A binder for this CobQ/CobB/MinD/ParA nucleotide binding domain-containing protein, from a Clostridiales bacterium, faces a mixed surface: it must cover nonpolar side chains while accommodating the charged and polar groups beside them. The starting design is a 79-residue helical minibinder. All structures and binding effects described here are computed predictions, not experimental measurements.

Target sequence: MAADKHFFAPAGDKRLFIIVGAFGSGKTEFALNLALSLAGQGRPAALADLDLVNPYFRSREKSGMLEICGVKMIAPEGALRNADLPSIPPALPRLIYDKKTAGVVDVGGDRTGARVLAAYARDILKQDPSVWYVFNRSRYDNARNDAALTSLKQIEVSCGLRVNGIVHNTHLMGDTTAATVLWGFEAAKRLSELAGMPLVCHCARRDLIDELQTLSPLFPMTLYMNRPWEDG

Starting binder: SELKELVSELKEQLVENGLERLAEQVAQLVFFIMNRRRDGDDDDDAEREIDRRMREIMGDEELSDDAREQFRRIIRSLR

The predicted pose of the binder on its target:
């Protein structure tokens, strides 16, 4: 009912979320957490995974688990039959126009996912999308603000969409501390100013949240893709 | 599947009662447990995290006895 404004929740009047960022920024992890949050709010939710390089094994296994949790998984059509011929999933155009379903689109780190979005850019824009750049100061492409801005602008050209928000996701996986996140915030704030767009939220592992109460809004993250408490 | 129905029913009940944060916690924990099992993870840290989150959910004062029992059924299906 009343939202805790200190914690991030996706706006109820937004339904299409395009998640972009440099390789290693954590955009897939953020996209998973966002999709589960949407499904937990009782909305029909879908996650479209456009990472066409190696989505097949992990995406297929995760599809059933996500559906149990209320998230419909949309993956390349060819992934089940022929991994050598990736194609646009037919459910993606339907998601773009389905006003009832909250859709999270994870744009892979390669150019193929961006091309898929570019093919639908005009249709996506009609839906007033959230297009969020995931920023991680610990990654080379984000270590300097001019490099991060360049990365952001190159993604805009590739996908034909304008980024309209920055998701702060600075982390060192299992080695992340509250100081790590605050260090990343300094750069994320400068990037927000340079790019002329807001910081959407500050992501951090759930166990760090109590130490980060000076940041708002916070998005407590569960790390699913890696074993962040384990460093074998 | 039966697990999908159990999870959906609990989440709907929680959302209807204004407990969206708990519904998100349930969805996150369910996915976490399933994803850990799929990867063959025997890590003690993961088990402690699961137990901690279960205690957080079960300890919430606004959780009804019916929702608590539904949550127990979900967890039994997963473990």
């Amino acid at each position: 009912m009343a939202a805790d404004k200190h914690f991030f929740a996706p706006a109820g009047d937004k339904r299409l979320f395009i998640i972009v960022g440099a390789f290693g920024s954590g955009k897939t992890e953020f996209a998973l957490n966002l999709a589960l949050s949407l499904a937990g709010q009782g909305r029909p939710a879908a996650l479209a995974d456009l990472d066409l390089v190696n989505p097949y094994f992990r995406s297929r296994e995760k599809s059933g688990m996500l559906e149990i949790c209320g998230v419909k998984m949309i993956a390349p059509e060819g992934a089940l039959r022929n991994a050598d011929l990736p194609s646009i999933p037919p459910a993606l155009p339907r998601l773009i126009y389905d006003k009832k379903t909250a859709g999270v689109v994870d744009v892979g780190g390669d150019r193929t996912g961006a091309r898929v979005l570019a093919a639908y850019a005009r249709d996506i824009l009609k839906q007033d999308p959230s297009v969020w750049y995931v920023f991680n100061r610990s990654r080379y492409d984000n270590a300097r603000n001019d490099a991060a801005l360049t990365s952001l602008k190159q993604i805009e050209v590739s996908c034909g969409l304008r980024v309209n928000g920055i998701v702060h996701n600075t982390h060192l996986m299992g080695d992340t501390t509250a100081a790590t996140v605050l260090w990343g915030f300094e750069a994320a704030k400068r990037l927000s100013e340079l790019a002329g767009m807001p910081l959407v939220c500050h992501c951090a592992r759930r166990d760090l949240i109590d130490e980060l109460q000076t940041l708002s809004p916070l998005f407590p993250m569960t790390l699913y893709m890696n074993r962040p408490w384990e460093d074998g | 599947s039966e697990l999908k129905e159990l999870v959906s029913e609990l989440k709907e009940q929680l959302v209807e009662n204004g407990l969206e944060r708990l519904a998100e916690q349930v969805a996150q924990l369910v996915f976490f447990i399933m994803n850990r099992r799929r990867d063959g993870d025997d890590d003690d840290d993961a088990e402690r995290e699961i137990d901690r989150r279960m205690r957080e959910i079960m300890g919430d004062e606004e959780l009804s006895d019916d929702a608590r029992e539904q949550f127990r059924r979900i967890i039994r299906s997963l473990r």

Each mutant is made from, and compared with, the best design so far, called the template.

## Mutant 1: R38S

R38S, in the binder's second helix, is predicted to stabilize the complex. Arg38 forms a salt bridge with target Glu61 and lies against Met65; serine keeps both partners, now hydrogen bonding to Glu61. Binder Asn35 also gains contacts with target Lys62 and Met65, perhaps because the shorter side chain leaves it room. This mutant becomes the template.

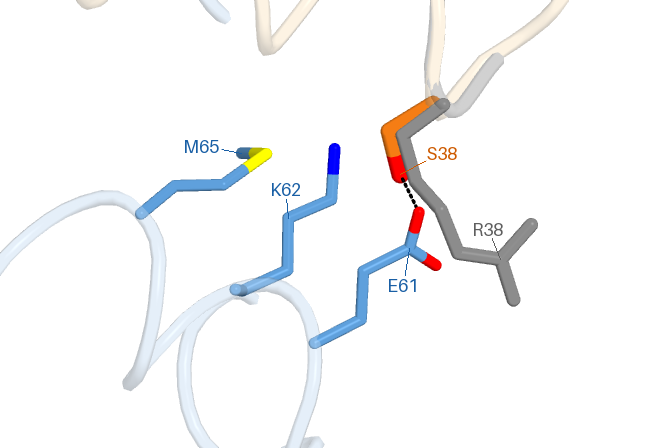
R38S beside target Glu61, Lys62 and Met65, with the old side chain gray, the new one orange and target residues blue. Throughout, dashed lines are the polar contacts of just the one model drawn; the text counts only contacts that most of the models share.

## Mutant 2: K4R, R21K, E49A, R53K

With K4R, R21K, E49A and R53K, the design is expected to be a much weaker binder. In the template, Lys4 pairs with target Glu67 and Arg53 hydrogen bonds to target Thr222, while the other two positions only graze the surface. The mutant cannot be placed reliably, and no single mutation can be blamed.

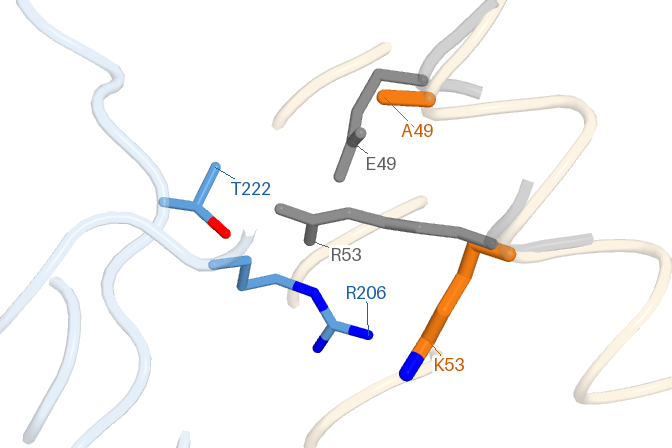
R53K and E49A near target Arg206 and Thr222, overlaid on the template's pose.

## Mutant 3: K4F

K4F, in the first helix, is predicted to destabilize the complex greatly. The salt bridge to target Glu67 disappears, and the ring lies against Glu61, Gly64, Met65 and Ile68. The binder shifts, and its Lys11 trades hydrogen bonds to the backbone of target Ala39 and Cys69 for one to Ile68. Accommodating the ring seems to displace the helix.

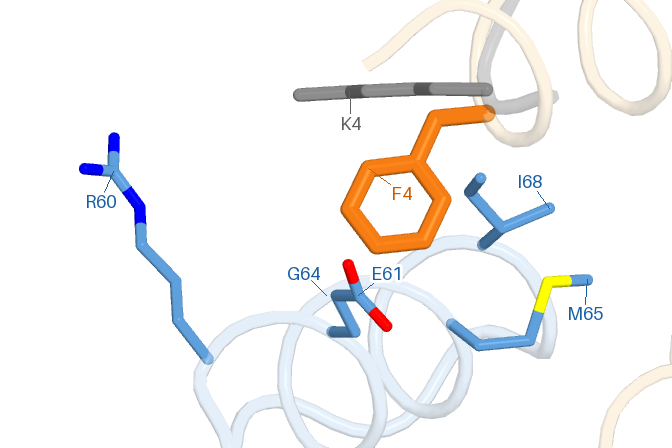
K4F near target Glu61, Gly64, Met65 and Ile68, with the template overlaid on the new pose.

## Mutant 4: F31S

A much weaker binder is expected from F31S. Phe31 reaches from the second helix into a hydrophobic patch formed by target Leu32, Leu36, Met65, Leu66, Cys69 and Tyr224. Serine is probably too small and polar to cover it, and no dependable binding arrangement emerges.

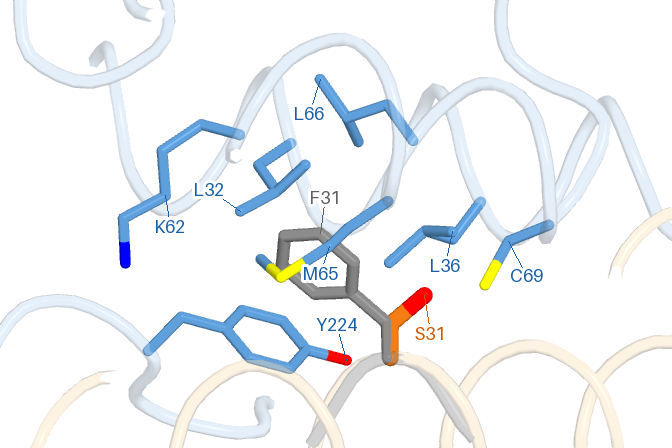
F31S on the template's pose, among target Leu32, Leu36, Met65, Leu66, Cys69 and Tyr224.

## Mutant 5: V7A

V7A is predicted to destabilize the complex severely. Val7, in the first helix, only brushes target Ile68, yet trimming it leaves the binder's placement uncertain. That slight contact does not explain so large an effect.

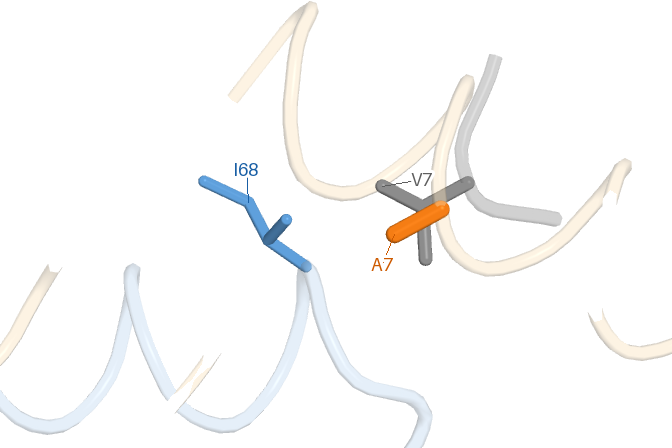
V7A beside target Ile68, overlaid on the template's pose.

## Mutant 6: K4A, E12D, N35I, D39E

Together, K4A, E12D, N35I and D39E leave predicted stability about the same. Binder Ala4 still touches target Ile68 but cannot pair with Glu67. Binder Ile35 gives up hydrogen bonds to target Tyr56, Lys62 and the Tyr224 backbone, resting against Lys62 and Met65. Binder Glu39 preserves the salt bridge to target Lys62, and position 12 has no lasting contact. The lost polar contacts appear dispensable in this combination, and the template is unchanged.

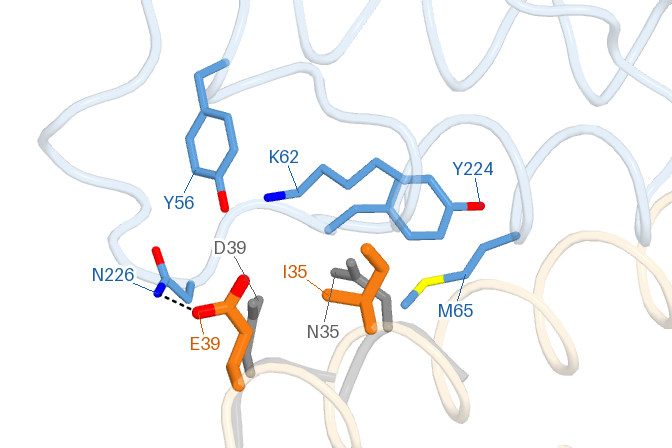
N35I and D39E with target Tyr56, Lys62, Met65, Tyr224 and Asn226.

## Mutant 7: V15S, Q25Y, F31Y, E56K

The mutant carrying V15S, Q25Y, F31Y and E56K is expected to be a far weaker binder. In the template, Val15 rests on target Gln41 and Gly42, Phe31 fills the hydrophobic patch, and Glu56 pairs with target Arg206, which binder Gln25 skims. The mutant has no trustworthy pose. Burying a hydroxyl or putting lysine beside arginine could each be costly, but neither is tested alone.

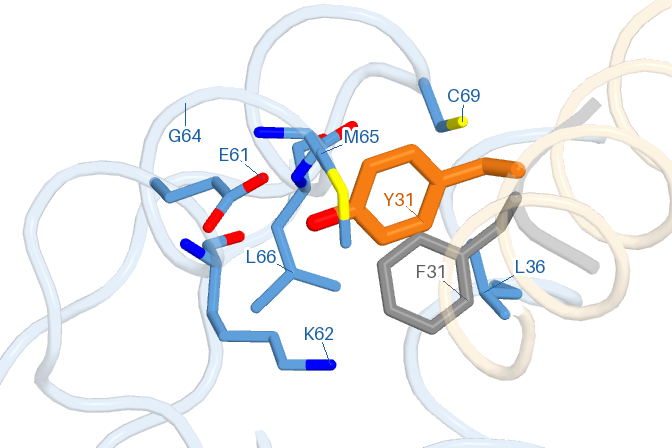
F31Y on the template's pose, near target Leu36, Met65, Leu66 and Cys69.

## Mutant 8: Q28M

Q28M, in the second helix, is predicted to destabilize the complex. Gln28 lightly touches target Asn33, Leu36, Arg206 and Tyr224. Methionine settles against Leu36 and Ser37 and hydrogen bonds through its backbone to Tyr224, while binder Asn35 loses contact with target Met65. This partly polar spot may suit an amide better.

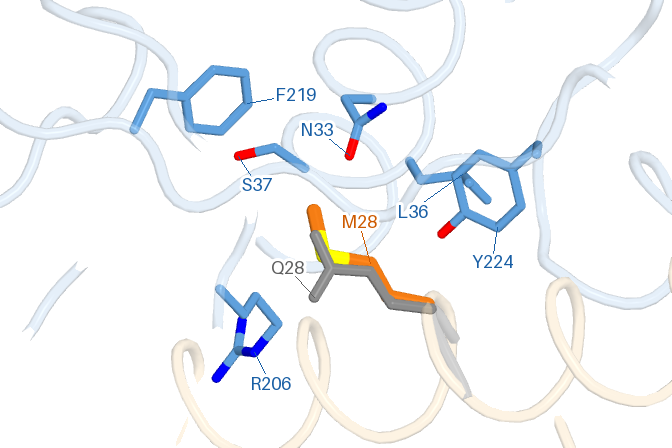
Q28M among target Asn33, Leu36, Ser37, Arg206 and Tyr224.

## Mutant 9: M34S

M34S is expected to give a much weaker binder. Met34, about a helical turn from Phe31, covers target Met65 and Ile68. Serine probably cannot reach these nonpolar side chains, and the mutant finds no well-defined position on the target.

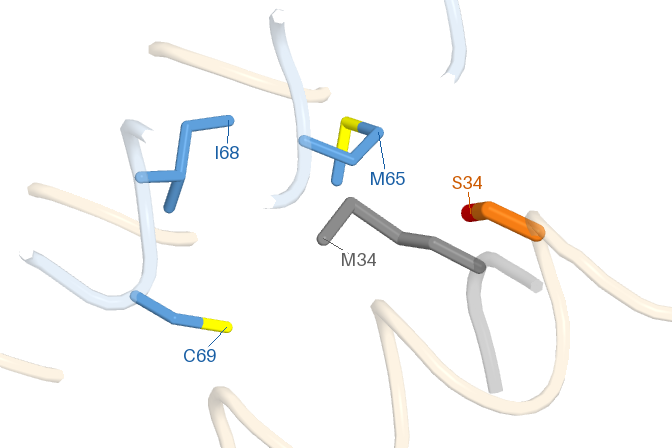
M34S near target Met65, Ile68 and Cys69.

## Mutant 10: V7M, R21I, R53E, E56D

Combining V7M, R21I, R53E and E56D is predicted to destabilize the complex greatly. The binder moves: its positions 53 and 56 leave the region of target Arg206 for Arg139 and Tyr140, while its Met7 and Ile21 meet target Trp229 and Trp183, respectively. Glu53 might have relieved the repulsion between binder Arg53 and target Arg206, but it pairs with Arg139 instead. The individual effects cannot be separated.

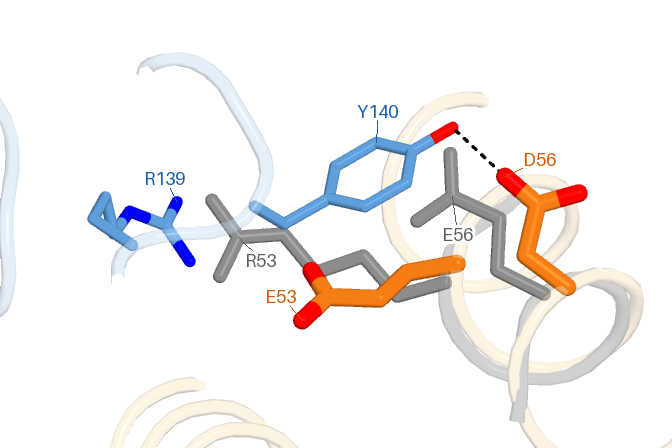
R53E and E56D near target Arg139 and Tyr140, with the template overlaid on the new pose.

## Mutant 11: D39Y

With D39Y, at the end of the second helix, the design is expected to be a far weaker binder. Asp39 hydrogen bonds to target Tyr56 and forms a salt bridge with Lys62. Tyrosine instead bonds to the backbone of target Tyr224 and Asn226, and binder Ser38 loses its hold on target Glu61 and Met65. Since glutamate is tolerated in mutant 6, negative charge probably matters here.

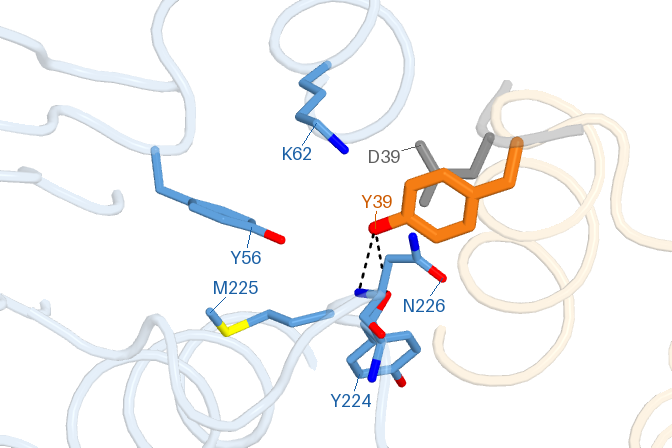
D39Y with target Tyr56, Lys62, Tyr224 and Asn226.

## Mutant 12: V30Y

V30Y is predicted to destabilize the complex sharply. Val30, in the second helix, sits against target Cys69, whereas the tyrosine mutant has no reliable placement. There may be too little room for a ring.

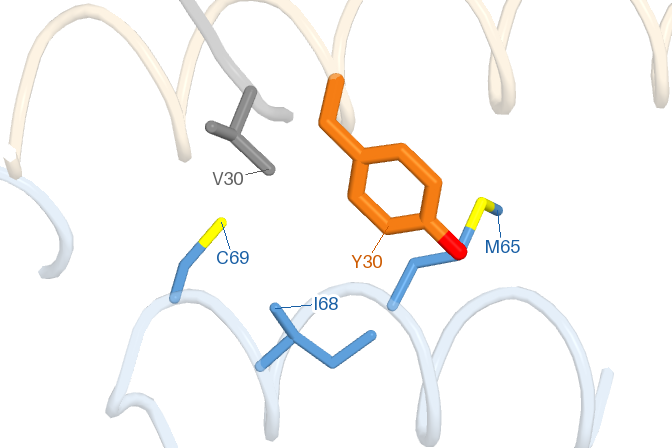
V30Y beside target Met65, Ile68 and Cys69.

## Mutant 13: F31L

A stronger binder is expected from F31L. Leucine touches the same hydrophobic residues as phenylalanine, so the patch apparently needs nonpolar bulk without requiring an aromatic ring. Binder Glu20, Gln25 and Gln28 gain contacts with target Gln41, Arg206 and Tyr224, respectively, although binder Lys11 loses its bond to target Ala39. The smaller side chain may let the helix seat better. This mutant becomes the template.

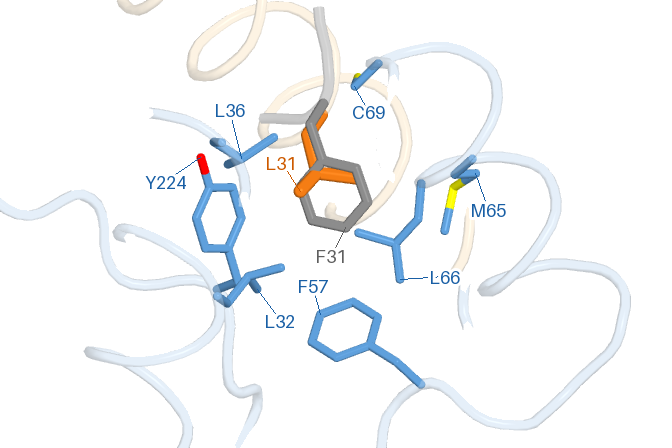
F31L among target Leu32, Leu36, Met65, Leu66, Cys69 and Tyr224.

## Mutant 14: A46S

A46S has essentially no effect on predicted stability. Neither residue at this third-helix position touches the target consistently, though binder Phe32 loses contact with target Tyr224. The template is retained.

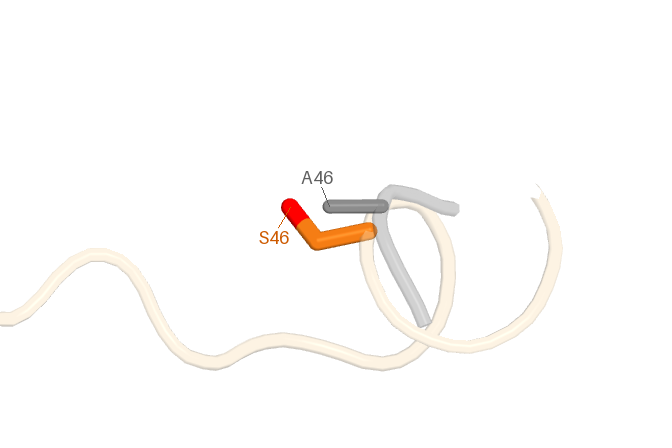
A46S, with no target residue near enough to draw.

## Mutant 15: R21F

R21F, early in the second helix, is predicted to destabilize the complex greatly. Arg21 lies against target Phe7 in this template, but phenylalanine finds no lasting partner. Binder Gln25 and Phe32 also lose contacts with target Arg206 and Tyr224, while binder Gln28 gains a hydrogen bond to target Thr222. A nearby aromatic ring evidently does not guarantee stacking.

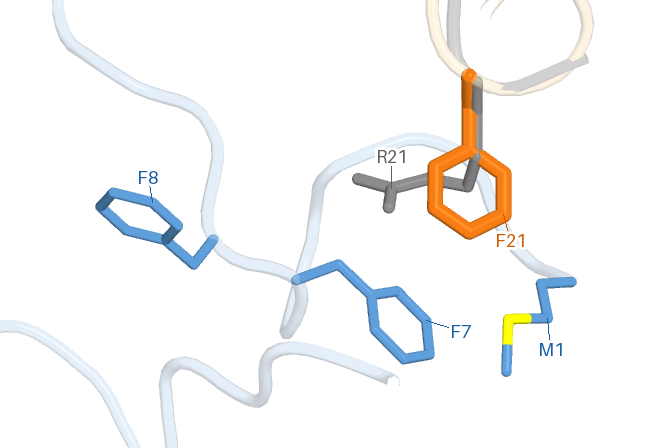
R21F near target Met1, Phe7 and Phe8.

## Mutant 16: N35I

N35I alone is expected to make the binder neither stronger nor weaker. Isoleucine surrenders asparagine's hydrogen bonds and lies against target Phe57 and Tyr224, while binder Arg36 gains a bond to the backbone of target Leu223. These gains may offset the losses. The mutation is not carried forward.

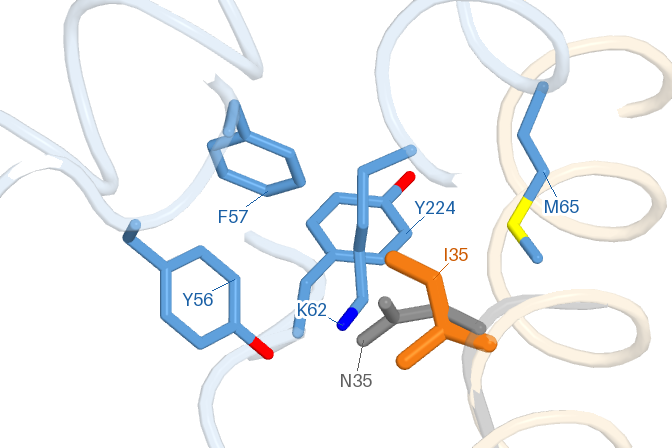
N35I among target Tyr56, Phe57, Lys62, Met65 and Tyr224.

## Mutant 17: E20P, A27L, D45G, A46S

Together, E20P, A27L, D45G and A46S are predicted to stabilize the complex. Binder Ala27 only grazes target Leu36 and Cys69, whereas leucine packs against Ala39 and Cys69. Binder Pro20 keeps the contact with target Gln41, and positions 45 and 46 remain without steady partners.

Binder Gln28 gains hydrogen bonds to target Asn33, Thr222 and the Pro220 backbone, while binder Leu31 and Phe32 give up some packing. Better filling by Leu27 is a plausible contributor, but no mutant isolates it. All four mutations are kept.

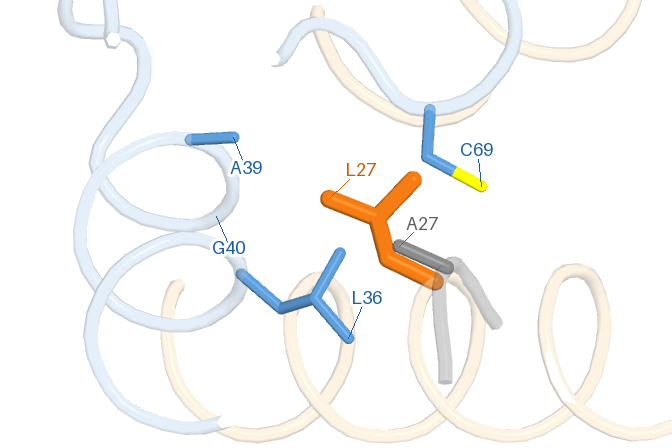
A27L beside target Leu36, Ala39, Gly40 and Cys69.

## What the target favors

The best design is mutant 17, which carries E20P, A27L, F31L, R38S, D45G and A46S. It is expected to be a much stronger binder than the starting design, and its interface is modelled with confidence.

Final binder: SELKELVSELKEQLVENGLPRLAEQVLQLVLFIMNRRSDGDDDDGSEREIDRRMREIMGDEELSDDAREQFRRIIRSLR

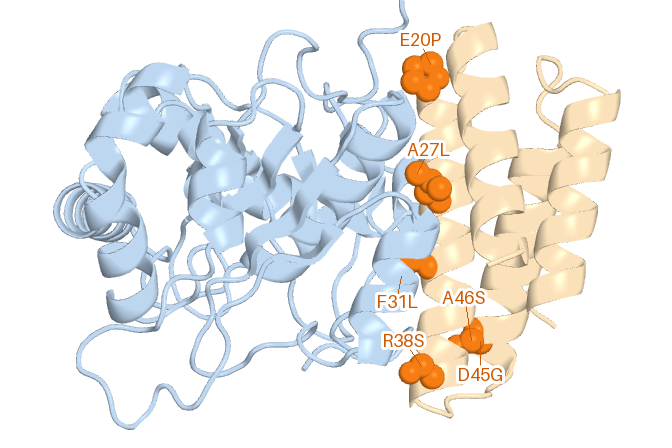
The final complex, with the target pale blue, the binder pale orange and side chains that differ from the start as orange spheres.

The predictions favor a nonpolar face on the binder's second helix, with Leu27, Val30, Leu31 and Met34 covering target Leu36, Ala39, Met65, Leu66, Ile68, Cys69 and Tyr224. Binder Val7 borders this patch from the first helix. Size matters: leucine is preferred to phenylalanine at position 31, and valine to tyrosine at 30.

Around that core, they favor polar binder residues: glutamine at 28, arginine at 21, serine at 38 beside target Glu61, and an acidic residue at 39 facing target Lys62. Binder position 35 accepts asparagine or isoleucine. The predictions argue against serine at 31 or 34, alanine at 7, methionine at 28, and the aromatic replacements tried at 4, 21, 30 and 39.